Interviewer: How does a nanobody grip a mostly helical surface where greasy side chains lie among serines, threonines and a lysine? The target is an anti-sigma factor antagonist from Brevibacillus: MTTDKFSIVQQETDKAIVLYFHGELDLEVAATLFRDQLEAVVSGTEKELILDLTELSYIDSTGIGILVSILKIRDAKKAPLTVRNIPPGVLKLLEITGIAKFLLQGVKGGA

The starting nanobody, numbered sequentially along its chain, is: DVQLVESGGGLVQPGGSLRLSCAASESISSFDPMAWYRQGPGEQRELVAVIFPLDFTNYADSVKGRFTISRDNAKNMVYLLMSNLRPEDTAVYYCNRLLGEPWGQGTQVTVSS

Here is the predicted structure of the unmutated complex.
Amino acid sequence: MTTDKFSIVQQETDKAIVLYFHGELDLEVAATLFRDQLEAVVSGTEKELILDLTELSYIDSTGIGILVSILKIRDAKKAPLTVRNIPPGVLKLLEITGIAKFLLQGVKGGA
Amino acid sequence: DVQLVESGGGLVQPGGSLRLSCAASESISSFDPMAWYRQGPGEQRELVAVIFPLDFTNYADSVKGRFTISRDNAKNMVYLLMSNLRPEDTAVYYCNRLLGEPWGQGTQVTVSS
Repeated sequence: MTTDKFSIVQQETDKAIVLYFHGELDLEVAATLFRDQLEAVVSGTEKELILDLTELSYIDSTGIGILVSILKIRDAKKAPLTVRNIPPGVLKLLEITGIAKFLLQGVKGGA
Repeated sequence: DVQLVESGGGLVQPGGSLRLSCAASESISSFDPMAWYRQGPGEQRELVAVIFPLDFTNYADSVKGRFTISRDNAKNMVYLLMSNLRPEDTAVYYCNRLLGEPWGQGTQVTVSS
């Protein structure tokens, strides 16, 4: 899914699907992106899902809501989720909102 | 922009319960986390409870097990059920989007014997 200010690059390996987030994740992109593109891959794979946030330059409350939605879906499926490379500014917002611990823990597969 | 009106506050004895309501003037995206904050006399506003998409919730340690946040997106409502209230819960309670502005007038909760 790509907009002028936000895109996700997907790579699949034998063990994982990696979603590389680029740009600004906010209200403008969030609902359409999640509904049209992300939900299927988030709910559809049993492989480890890795969210790589290296190039995520901005996030607002709606973007945080998207990350939490992914976490919740993966947890409900008991499917593995890893969030990595959270930029310091994004991490600070996640800590202020109280969600950083849960995203950093991720979801362990195969309980 | 979206207007948020808090109600349901009042005077209650320790151990009592209250349900706060937050009415939004228009639809709020189900992807937009909603929160209750509170501000006691001379204190900074603090996050009390947040409800994320798919009903994932998080609470301040001081209220865990006593407060429950919920929402009804069809009615544009957010609720805070407060039970086993203590004097230190006395504050003006505000509803907002997580990290949002502007703030409403809030609703006063006073816990006193």

Designer: It has to cover the greasy patches while giving buried polar groups partners. All structures and binding changes here are computed, not measured.

Interviewer: Is L98F, in the binder's CDR3, likely to gain or lose affinity?

Designer: Likely to lose a great deal. Leucine rests against target T97, whereas the phenylalanine variant has no reliable pose. The ring may be too bulky.

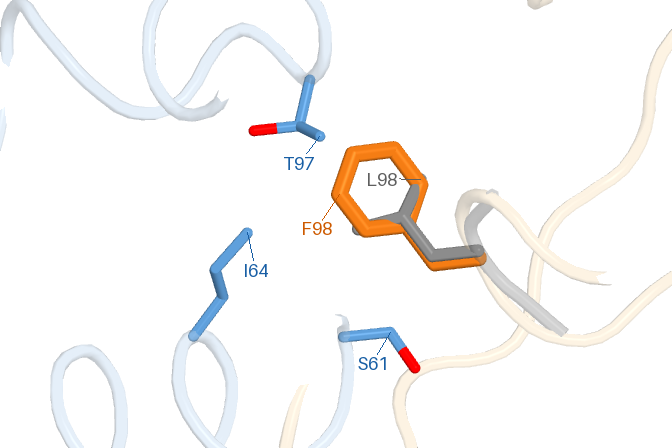
L98F overlaid on the earlier pose near target S61, I64 and T97, with the old side chain gray, the new orange and target residues blue. In every panel, a dashed line is a polar contact in that particular model; only those that persist from model to model count as bonds in the text.

Interviewer: How does P33D/L99M alter the interaction?

Designer: It is predicted to be greatly diminished. P33 in CDR1 lies against target S61 and G65, and L99 in CDR3 against T97. The variant cannot be placed confidently. Burying a charge could be costly, but the changes aren't separated.

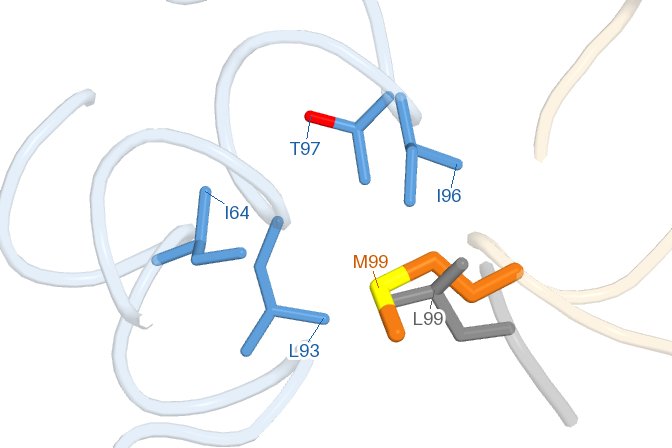
L99M near target I64, L93, I96 and T97.

Interviewer: Is F52Y, in CDR2, likely to be harmful?

Designer: No, likely neutral. The ring still covers target V68 and I99, and its hydroxyl permits a hydrogen bond to the T97 backbone. Binder L54 loses target I73, perhaps offsetting that. The baseline, our best design so far, stays.

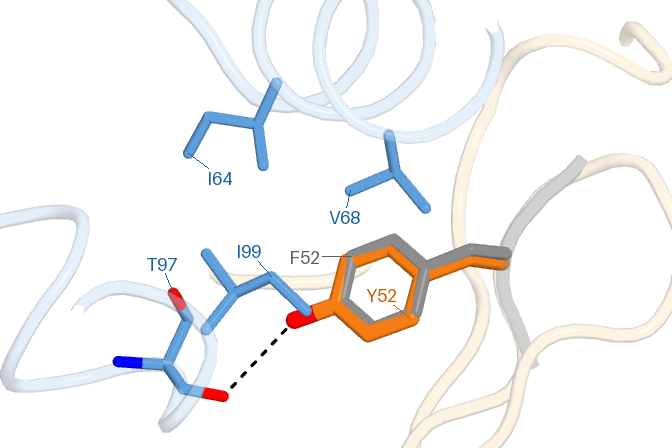
F52Y near target I64, V68, T97 and I99.

Interviewer: Is L54P predicted to be the better binder?

Designer: No, predicted worse. This CDR2 leucine reaches target S69, K72 and I73, and with proline the pose becomes uncertain. Proline is shorter and constrains the backbone, and either could matter.

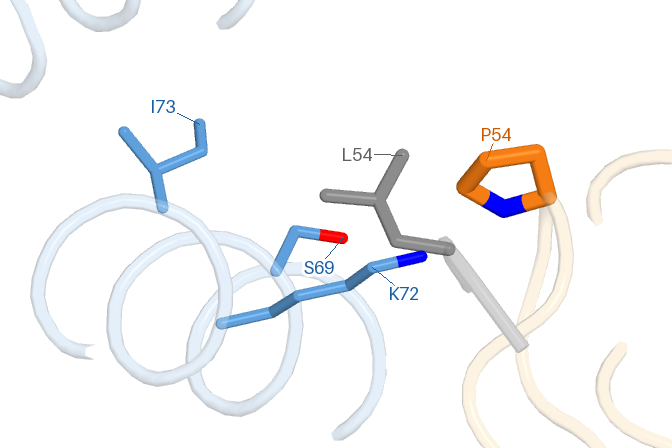
L54P near target S69, K72 and I73.

Interviewer: Should V50A gain or lose affinity?

Designer: Likely neither. This CDR2 valine only grazes target T97, and alanine makes no lasting contact. Binder F56 picks up target K72, and N58 engages T97 and G98 more, but the baseline stands.

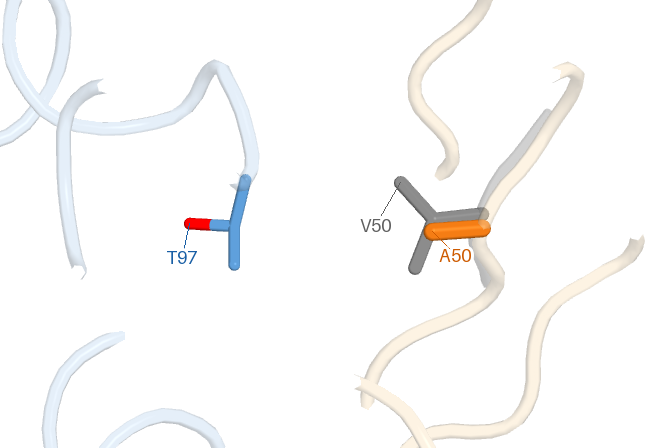
V50A near target T97.

Interviewer: What does F56I/L98Y do to the interaction?

Designer: It is predicted to weaken sharply. F56 in CDR2 covers target V68, I99 and F102, while L98 meets T97. No dependable pose emerges. A ring at 98 echoes L98F, though losing the one at 56 may also count.

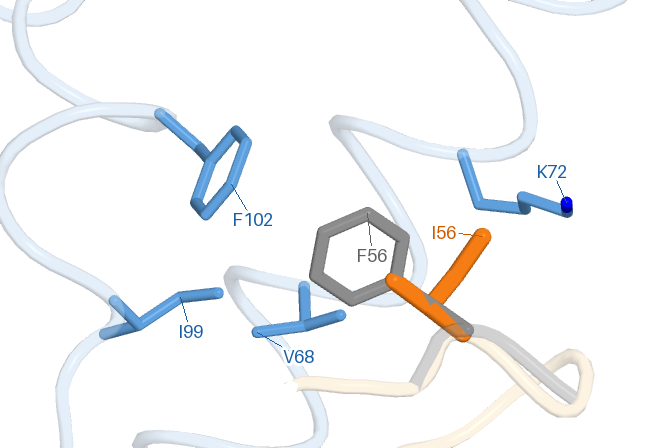
F56I overlaid on the earlier pose near target V68, K72, I99 and F102.

Interviewer: Is D32T, in CDR1, likely to harm binding?

Designer: No, likely very beneficial, and it becomes the baseline. Aspartate hydrogen-bonds to target S61 and T62, while threonine keeps only T62. Binder F56 gains target K72 and L98 gains S61, though framework L47 leaves T97. My inference is that a small neutral group costs less to bury than a carboxylate.

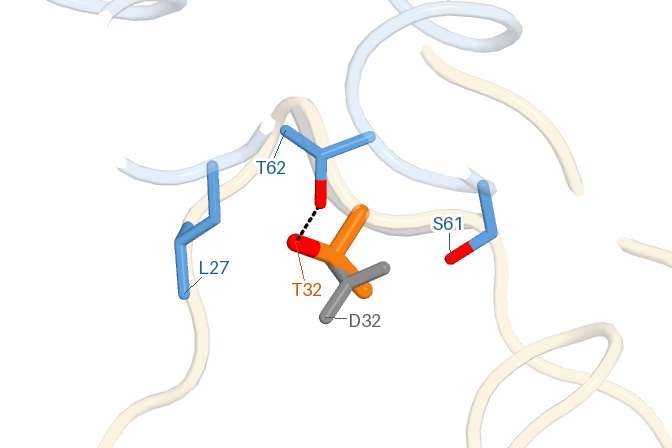
D32T near target L27, S61 and T62.

Interviewer: Is F31L/F56L predicted to bind better?

Designer: No, predicted worse. At CDR1 position 31, leucine keeps target F34 and I66 and trades A31 for A30. At 56 it holds V68 and I99 but loses K72 and F102. Binder L98 also loses target S61. The rings probably fill these surfaces better, though I can't apportion the loss.

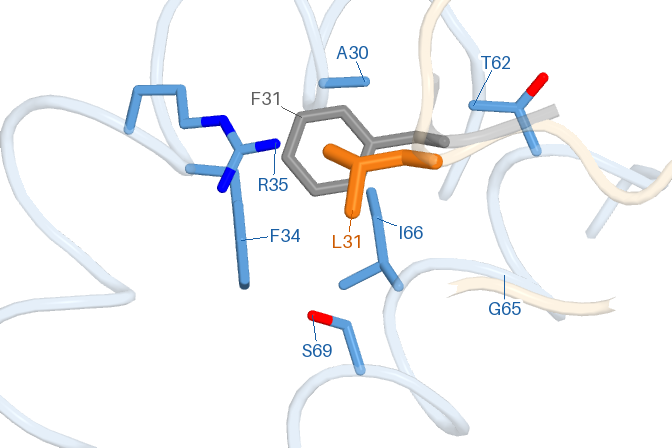
F31L near target A30, F34 and I66.

Interviewer: Would T32Q/P53M gain or lose affinity?

Designer: Likely lose. Glutamine bonds to target S61 instead of T62. Methionine, in CDR2, swaps proline's contact with G65 for F34, I66 and S69. Other contacts form too, but binder P33 leaves target G65 and F56 leaves I99, so the longer side chains may disturb the fit.

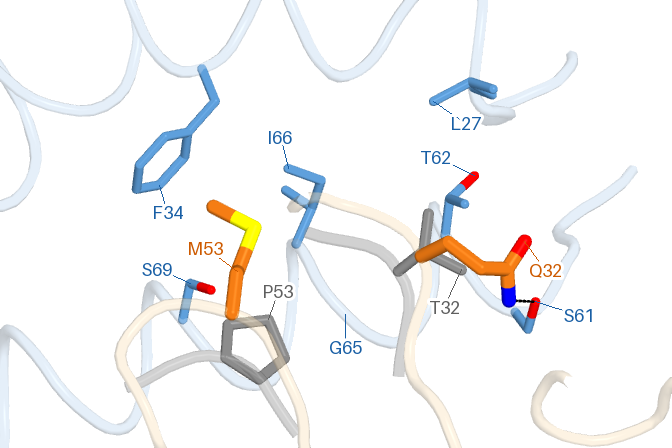
T32Q/P53M near target F34, S61, T62, G65, I66 and S69.

Interviewer: How does F31D/T32A affect the interaction?

Designer: It is expected to be much diminished, with no trustworthy pose. A charge replaces the ring lying on target A31, F34 and I66, and alanine lacks the hydroxyl that bonds to T62. Either could contribute.

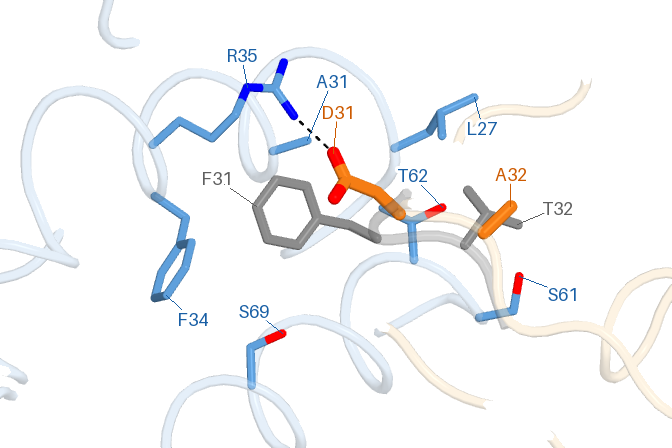
F31D/T32A near target A31, F34 and T62.

Interviewer: Is T32G/F52W likely to be harmful?

Designer: No, likely neutral, so the baseline stays. Glycine gives up the bond to target T62. Tryptophan keeps I64, V68 and I99 and adds G65 and T97. That broader coverage may compensate, but neither change is seen alone.

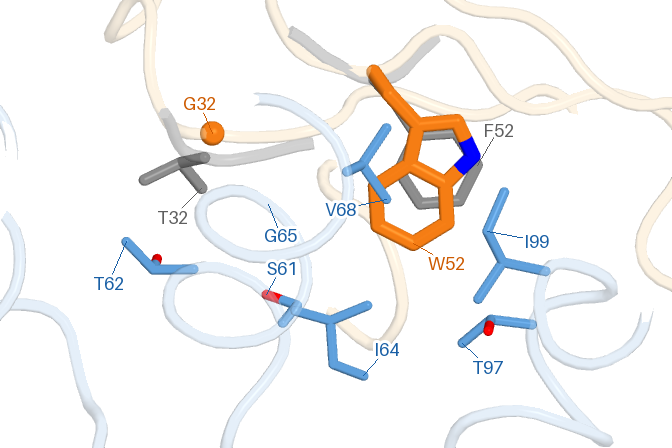
T32G/F52W near target T62, I64, G65, V68, T97 and I99.

Interviewer: Is T32I the better binder in the predictions?

Designer: No, far worse. Isoleucine leans on target L27 in place of bonding to T62. Binder L54 gains contacts, while F56 loses target K72. Since glycine can be tolerated here, added greasy bulk seems a likelier cause than the missing bond alone.

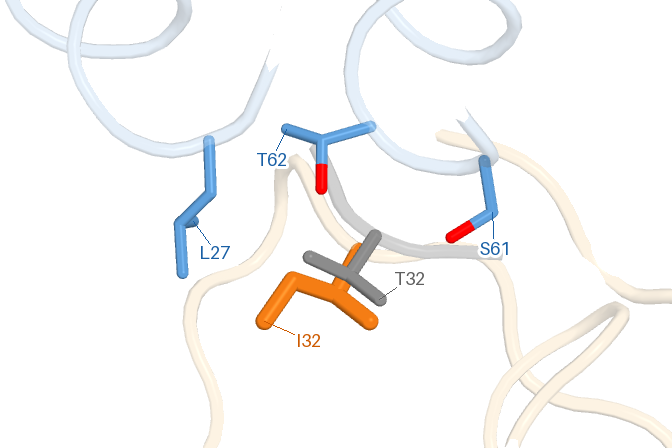
T32I near target L27, S61 and T62.

Interviewer: Is P53N/L98S likely to gain or lose affinity?

Designer: Likely to lose heavily. P53 sits against target G65, and L98 touches S61 and T97, its backbone bonding to S61. With both made polar, the docking is unresolved, plausibly because snug nonpolar contacts are gone.

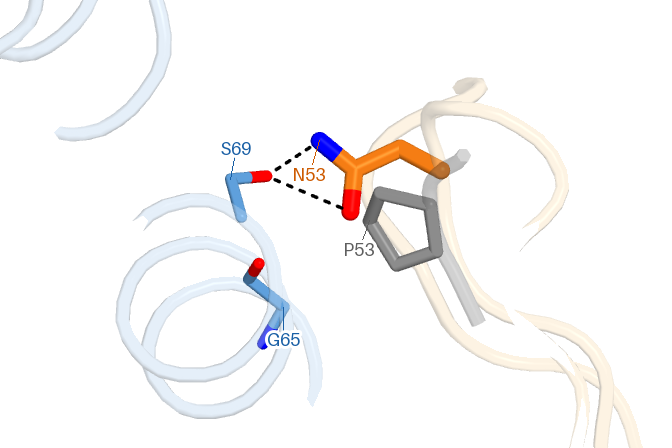
P53N near target G65 and S69.

Interviewer: How does P33W alter the interaction?

Designer: It is predicted to be severely diminished. Proline nestles against target S61 and G65, and tryptophan yields no convincing pose. A glycine lets a partner approach the helix closely, probably leaving no room for an indole.

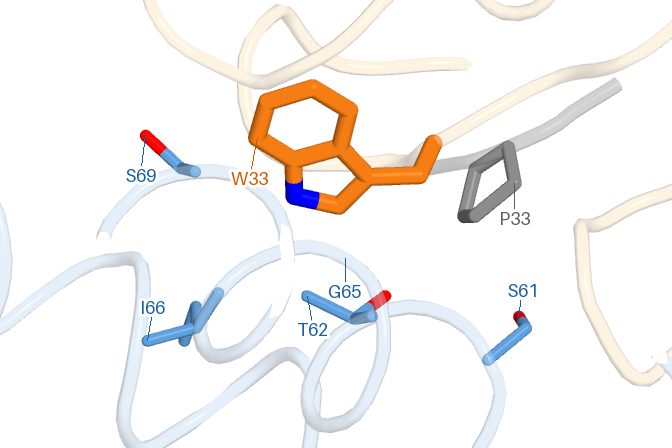
P33W near target S61, T62, G65, I66 and S69.

Interviewer: Is T32H/L54F likely to harm binding?

Designer: Yes, likely very harmful. Histidine exchanges the bond to target T62 for contact with L27, as isoleucine does. Phenylalanine meets F34 rather than K72 and I73, suggesting a shifted pose. Either change could be responsible.

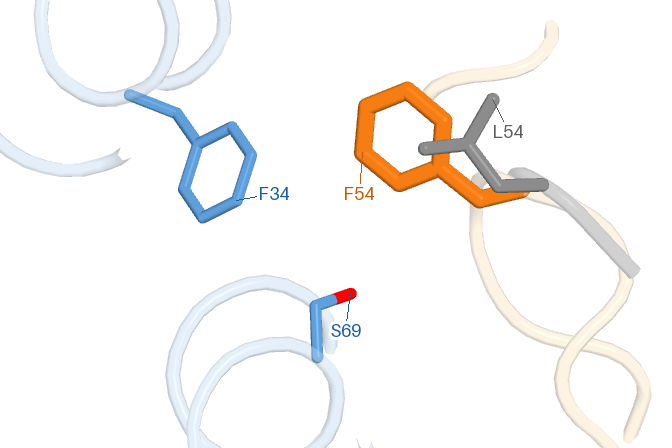
L54F near target F34 and S69, with the old binder overlaid on the new pose.

Interviewer: Is F52Y/E101R predicted to be the better binder?

Designer: Yes, predicted better, and it becomes the baseline. Tyrosine keeps target V68 and I99, drops I64 and bonds to the T97 backbone. Binder L99 gains target I96, while F56 loses K72. Neither glutamate nor arginine at CDR3 position 101 contacts the target consistently. F52Y alone looks neutral on the starting design, so the contacts don't settle what drives this gain.

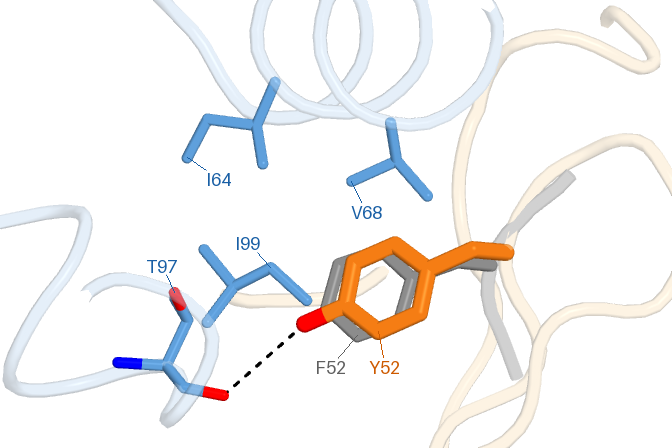
F52Y near target I64, V68, T97 and I99.

Interviewer: Which design is best overall?

Designer: D32T/F52Y/E101R, predicted to bind far better than the start, with a confidently modelled interface: DVQLVESGGGLVQPGGSLRLSCAASESISSFTPMAWYRQGPGEQRELVAVIYPLDFTNYADSVKGRFTISRDNAKNMVYLLMSNLRPEDTAVYYCNRLLGRPWGQGTQVTVSS

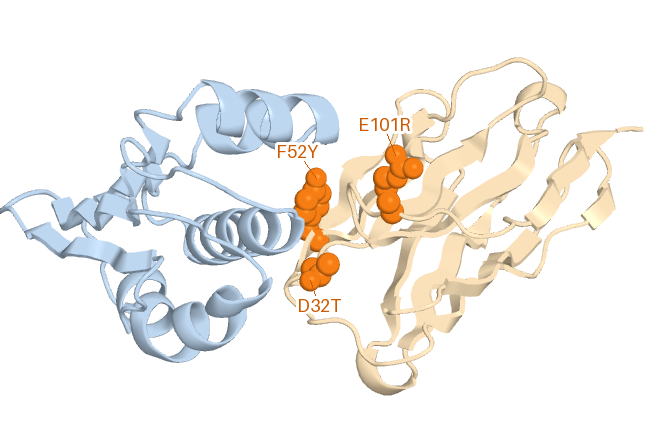
The final complex, target pale blue and binder pale orange, with changed side chains as orange spheres.

Interviewer: What does this target want from a binder?

Designer: The predictions favor aromatic rings at binder 31, against target A31, F34 and I66, at 52, against V68 and I99, and at 56, reaching F102. They favor a small neutral side chain at 32, best seen with threonine bonding to target T62, and compact prolines at 33 and 53 against G65.

Binder leucines suit 54, beside target K72 and I73, and 98 and 99, around T97, while binder N58 bonds to the target G98 backbone. Some of these preferences rest only on paired changes. The predictions argue against bulk at binder 32 and 33, a ring at 98, proline at 54 and, less certainly, charge at 31 or 33.